Ranking minibinder variants against a Planctomycetia phosphatase

The target was the catalytic domain of a dual specificity phosphatase from Planctomycetia.

Target sequence: MRRLPGCSLWLGHAGDARDVPALRAAGIEAVVELAIDEAPAALPRDLARGRFPLVDGAGNPPWLLRAAVDMVALSLRANVPTLVCCGAGMSRTPAVAGAAIAMVLGCSPDEALAIAVEGGPADVSPNLWRDLSVLLDGGTGDVPDSGLGP

Starting binder sequence: MIIIDPEDSGFEALALAFAEVLERGSARIRGEDSPLRVEFEFDIDRVSPRIRRLVEDVARLARQ

Predicted starting complex, target first:
Amino acid sequence: MRRLPGCSLWLGHAGDARDVPALRAAGIEAVVELAIDEAPAALPRDLARGRFPLVDGAGNPPWLLRAAVDMVALSLRANVPTLVCCGAGMSRTPAVAGAAIAMVLGCSPDEALAIAVEGGPADVSPNLWRDLSVLLDGGTGDVPDSGLGP
Amino acid sequence: MIIIDPEDSGFEALALAFAEVLERGSARIRGEDSPLRVEFEFDIDRVSPRIRRLVEDVARLARQ
Repeated sequence: MRRLPGCSLWLGHAGDARDVPALRAAGIEAVVELAIDEAPAALPRDLARGRFPLVDGAGNPPWLLRAAVDMVALSLRANVPTLVCCGAGMSRTPAVAGAAIAMVLGCSPDEALAIAVEGGPADVSPNLWRDLSVLLDGGTGDVPDSGLGP
Repeated sequence: MIIIDPEDSGFEALALAFAEVLERGSARIRGEDSPLRVEFEFDIDRVSPRIRRLVEDVARLARQ
């Protein structure tokens, strides 16, 4: 797994979620699992865990994509050390992280994706990224994203 | 099992889920027409203070 520069977000694969000693050494406090095709990791209950079963491609329900993006965005805003992972960590992981970065930083979706893929191998599904880009244009940024600090 | 309107925002789904986690220690969410489930499971009394505060703050907004 790798830490994105300047924030508390870590990107990885399903194997990273199973490596509890490494999660603790990195100071991970939350795990966001994105892969429908991976079994849930056996995590200790003092780590917060959320599972959002995405397919790698088109066809994810918009509410599920929105929930996954909003979860990662909440972690970013709260500076929670968080692992985001999927099967190989190359598509769903950087796509959802990129969408969350775009929402939190207010940069373009493509600029945010470039940040999310930097420093690691990536093979982001174009159909998945298109669906996420549509959500960003459709306003996943309601007032609570900017007001959760209170 | 929390069942949401597919037109609801993803934040509303999280707010309902976190309210359920505070009460029961876990939550599952699905859309009305989908078998897919978002799952949260953790011990709210053992997670980091940052996580507990985040969950509490988000759950408070579910009452709106």

All structures and effects on binding were computed, so they are plausible estimates rather than measurements.

The binder's E41L mutant was predicted to bind about as strongly as the starting design, which remained the baseline. E41, on the binder's third strand, had formed a salt bridge with target R45. Leucine gave that up, and binder F42 lost its backbone hydrogen bond to the same arginine. L41 still lay against R45 and kept the backbone hydrogen bond with target R49, suggesting that the charge was dispensable.

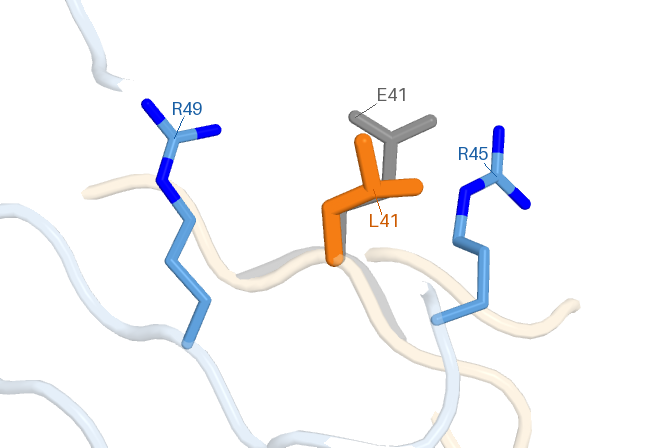
E41L, with the old side chain in gray, the new one in orange, and target R45 and R49 in blue. In every panel, a dashed line is a polar contact in that particular model; the discussion ignores those that don't recur across predictions.

F40K was expected to disfavor complex formation, and by a wide margin. F40, also on the third strand, had rested against target G50, F52 and M71. The mutant could not be placed reliably on the target, so its contacts were unknown, but burying a charge in this nonpolar patch would presumably be costly.

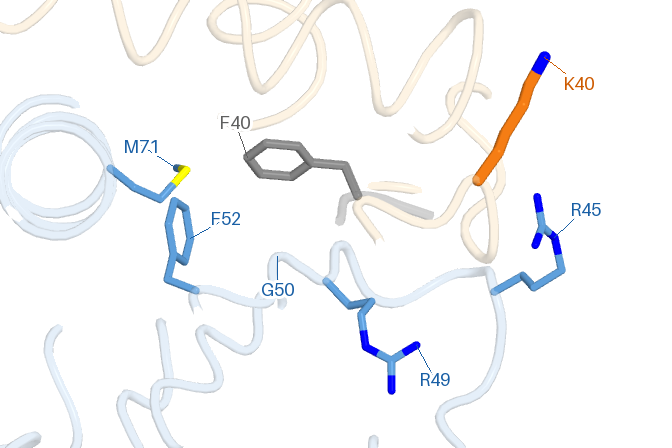
F40K laid onto the baseline's pose, with target R45, R49, G50, F52 and M71.

In the D43L mutant, the predicted association with the target was weaker than in the baseline. Both residues at this loop position touched target R45 and shared a backbone hydrogen bond with it, so the local contacts did not explain the drop. Elsewhere, binder I4, F42 and L54 lost interactions with target W63, R45 and A78, respectively, while binder D57 reached target L148.

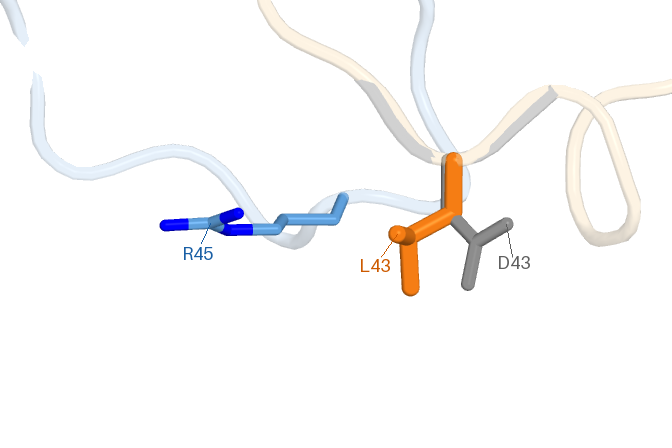
D43L beside target R45.

When G10Y and E39L were applied together, binding was expected to go down. In the binder's first helix, G10 had only grazed the target, whereas tyrosine pressed against target W63 and A67. L39 kept the backbone hydrogen bond with target R51. Binder P6 replaced I4 against W63, binder F11 lost its hydrogen bond to target D70, and binder L14 left target F52. The bulky ring may have displaced the helix, but neither mutation was tested alone.

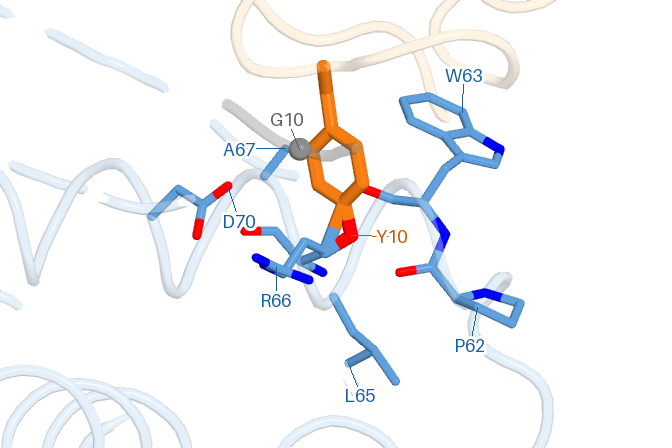
G10Y among target P62, W63, L65, R66, A67 and D70.

Modelled binding under G31F was roughly preserved, and the baseline stayed. G31, on the binder's second strand, had scarcely reached target W63. Phenylalanine packed against that tryptophan, but binder I4 lost its contact with it, so one nonpolar contact may simply have replaced another.

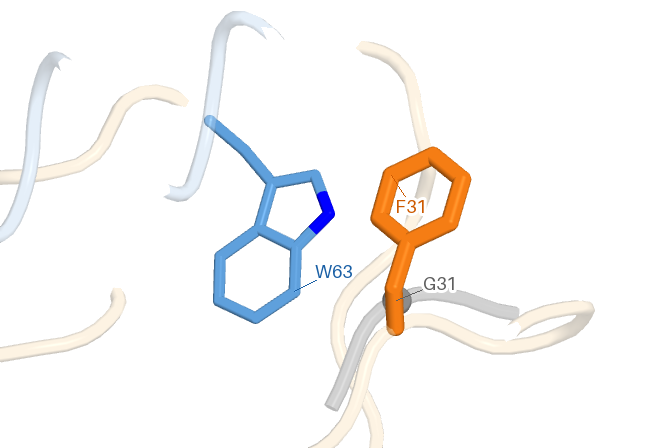
G31F beside target W63.

The E39P mutant was predicted to bind far less strongly. E39 had paired its backbone with that of target R51, helping to join the binder's third strand to a target strand. Proline touched R51 but made no such hydrogen bond. Because proline has no amide hydrogen and restricts the backbone, disrupted strand pairing was the likely cause.

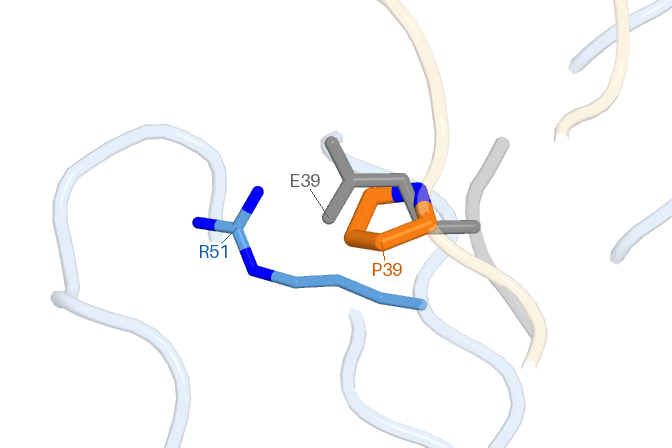
E39P beside target R51.

As modelled, F40N severely disfavored complex formation. Asparagine made a hydrogen bond to the backbone of target R49 but gave up the ring's packing with target G50, F52 and M71, and binder L54 lost touch with target A78. Together with F40K, this suggested that the site tolerated polar side chains poorly, even one that found a partner.

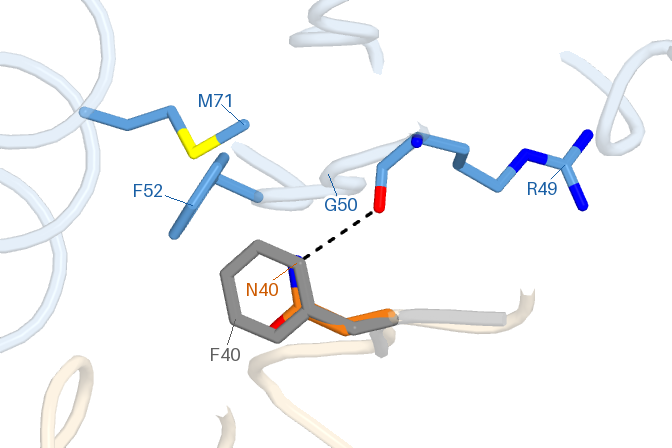
F40N with target R49, G50, F52 and M71.

In the F11I mutant, the computed association was stronger, and this design became the baseline. F11, in the first helix, had leaned on target P144, near the end of that chain. Isoleucine settled instead against D70 and L74 on a target helix. The backbone hydrogen bond to D70 remained, and binder G10 added another. The smaller, branched side chain may have let the two helices fit together better.

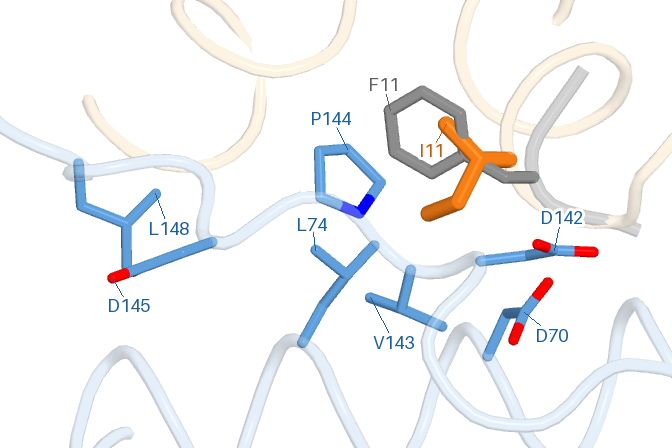
F11I with target D70, L74, D142, V143, P144, D145 and L148.

When R37V was added, binding was predicted to go up, and the mutation joined F11I in the baseline. Neither arginine nor valine at this loop position did more than brush target R51 and P53. The gains lay nearby, where binder R30 met target W63 and binder L36 met target L64. The effect therefore seemed indirect: valine may have steadied the approach to the third strand, or relieved charge repulsion with target R51.

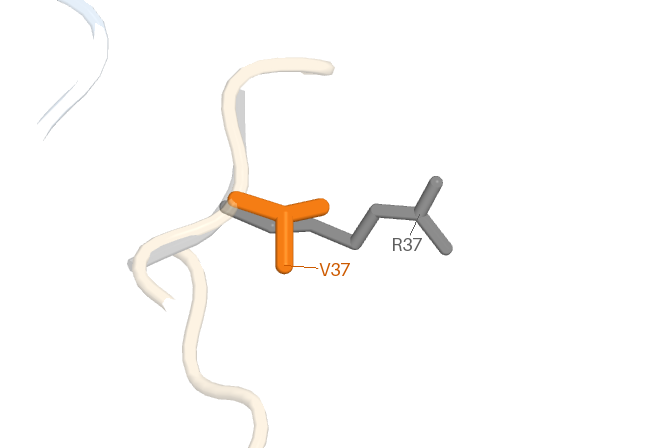
R37V, with no target residue close enough to be drawn.

Predicted binding under D8Q was essentially preserved, and the mutation was not kept. Aspartate and glutamine both made a hydrogen bond to target R66 through the backbone of this binder loop, which may explain why the negative charge mattered little.

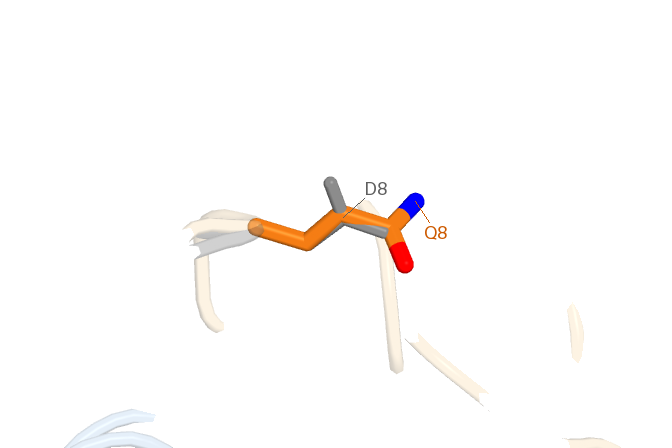
D8Q, with no target residue near enough to appear.

The S34M mutant was predicted to bind less strongly than the baseline. The small loop serine had sat against target W63, whereas methionine lay on target P61. Binder L36 shifted from target L64 to target I36 and P53, and binder R30 lost W63. The longer side chain apparently rearranged the loop, undoing the contacts that had arrived with R37V.

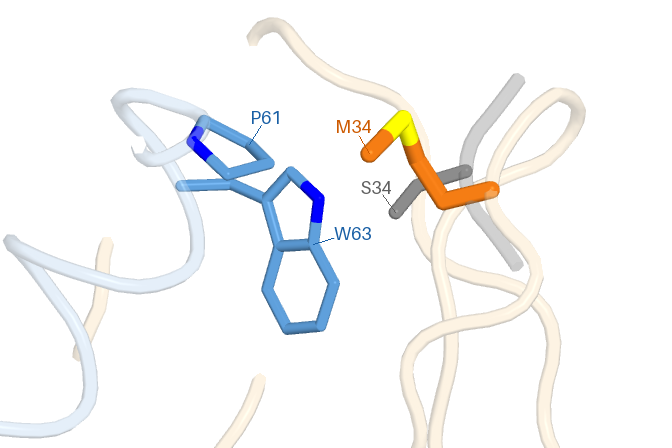
S34M with target P61 and W63.

D8M and I51V together were expected to favor complex formation, and both entered the baseline. M8 retained the backbone hydrogen bond to target R66 and made no new contact. In the binder's second helix, I51 had touched target A48 and V80, while the shorter valine touched target E29 and V80. Trimming the side chain may have improved the seating of that helix, but the benefit could not be assigned to either mutation alone.

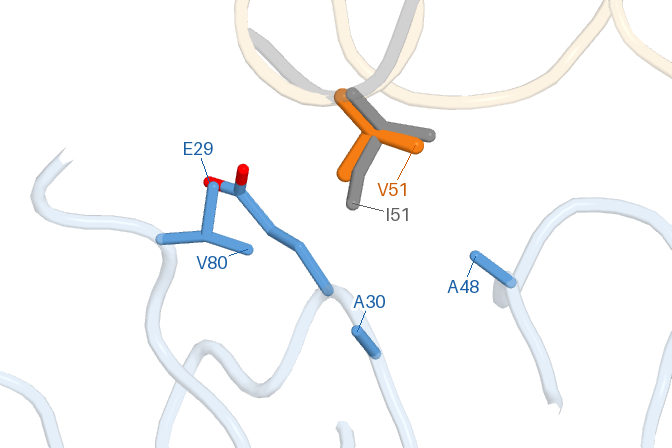
I51V with target E29, A30, A48 and V80.

In the mutant carrying R30W and V47F, the modelled association was far weaker than in the baseline. R30 had lain against target W63, which the new tryptophan hardly reached. F47 kept valine's contacts with target D46 and A48 and added target L47, and binder E41 gained a salt bridge with target R49. However, binder S34, F40 and S48 lost their packing with target W63, M71 and E29, respectively. One or both large rings may have pushed the binder out of position.

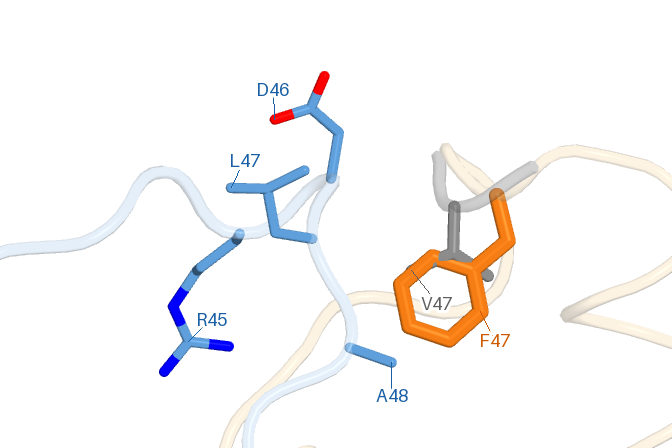
V47F with target R45, D46, L47 and A48.

When F40I and V51I were applied together, binding was expected to stay about flat, so the baseline kept F40 and V51. I40 lost the ring's packing and only skimmed target R49 and G50. Restoring I51 exchanged target E29 for A48 while retaining V80. Binder E41 also came against target R49, and binder R46 formed a salt bridge with target D46. These gains may have offset a loss, but at least in this combination, a smaller nonpolar residue appeared acceptable at position 40.

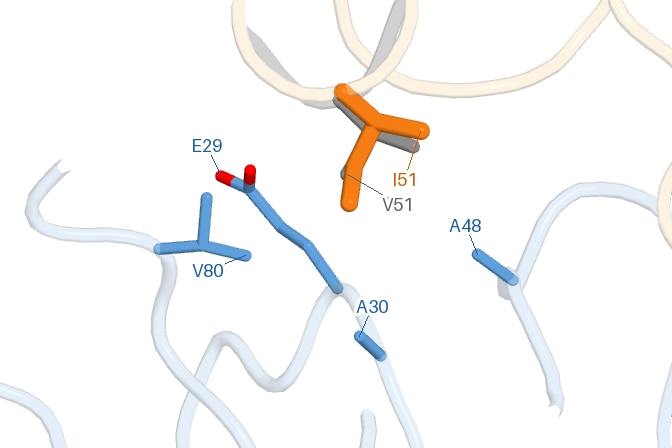
V51I with target E29, A30, A48 and V80.

Computed binding under G31T was about preserved, leaving the baseline unchanged. Threonine made the contact with target W63 that glycine had nearly lacked, but binder R30 and S34 both lost theirs, and binder L36 moved from target L64 to P53. As with G31F, the new contact seemed to come at the expense of existing ones.

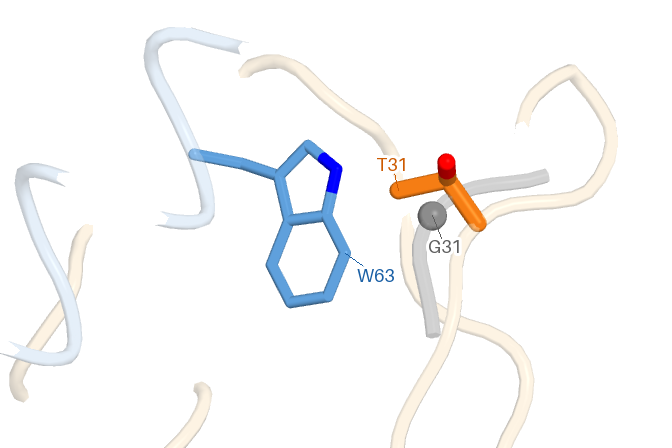
G31T beside target W63.

The mutant combining G31W and V37M was predicted to bind less strongly. Unlike glycine, W31 packed against target W63 and A67, while M37, like valine, stayed at the fringe of target R51 and P53. Binder I4 lost W63, and binder P6 and M8 lost their backbone hydrogen bonds to target R66. Tryptophan may have wedged that loop away, although removing the previously favorable valine could also have contributed.

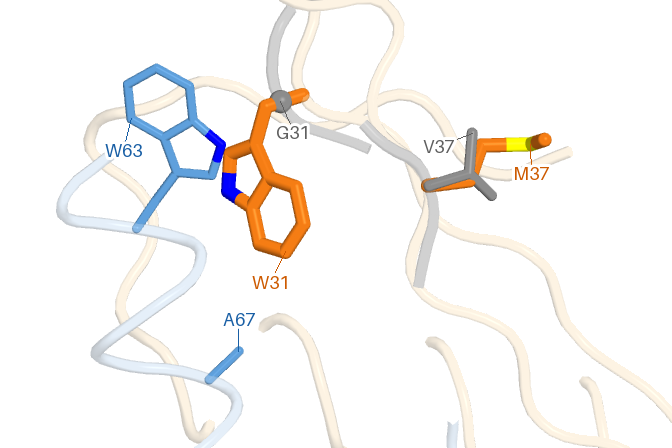
G31W and V37M with target W63 and A67.

The best design overall carried D8M, F11I, R37V and I51V. It was predicted to bind far better than the starting design, and its interface was modelled with confidence.

Final binder sequence: MIIIDPEMSGIEALALAFAEVLERGSARIRGEDSPLVVEFEFDIDRVSPRVRRLVEDVARLARQ

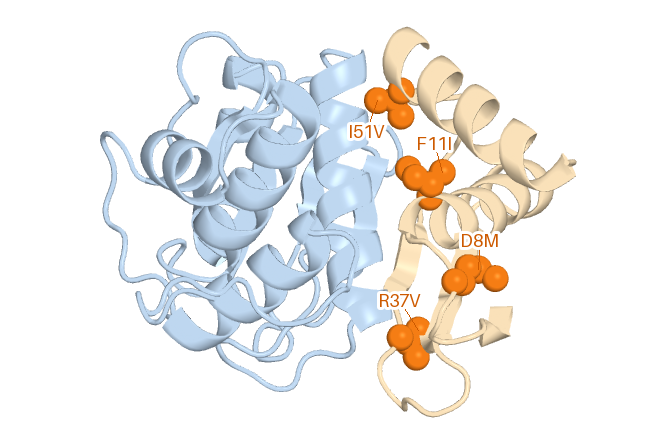
The final complex, with the target in pale blue, the binder in pale orange, and the side chains that differ from the start as orange spheres.

Overall, the predictions favored a binder whose third strand and following loop paired with the target's backbone, joining binder positions 39, 41 and 43 to target R51, R49 and R45. Position 41 accepted glutamate or leucine, whereas position 43 did better with aspartate than leucine. Beside this pairing, nonpolar binder residues L14, F18, V38 and F40 covered the patch around target F52 and M71, and binder I11, L54 and V58 gathered around target L74. Compact, branched side chains were favored at binder positions 11 and 37, as was the combination of M8 and V51. Polar contacts held the edges, with the backbone of binder P6 and M8 meeting target R66, and binder S48 and R50 meeting target E29.

The predictions argued most strongly against proline at binder position 39, lysine or asparagine at 40, and large aromatic residues placed together at 30 and 47. They also disfavored methionine at 34 and the pairs G10Y with E39L and G31W with V37M. Extra bulk around target W63 brought no predicted gain, and the favored designs used modest nonpolar side chains that left the backbone hydrogen bonds along the paired strand intact.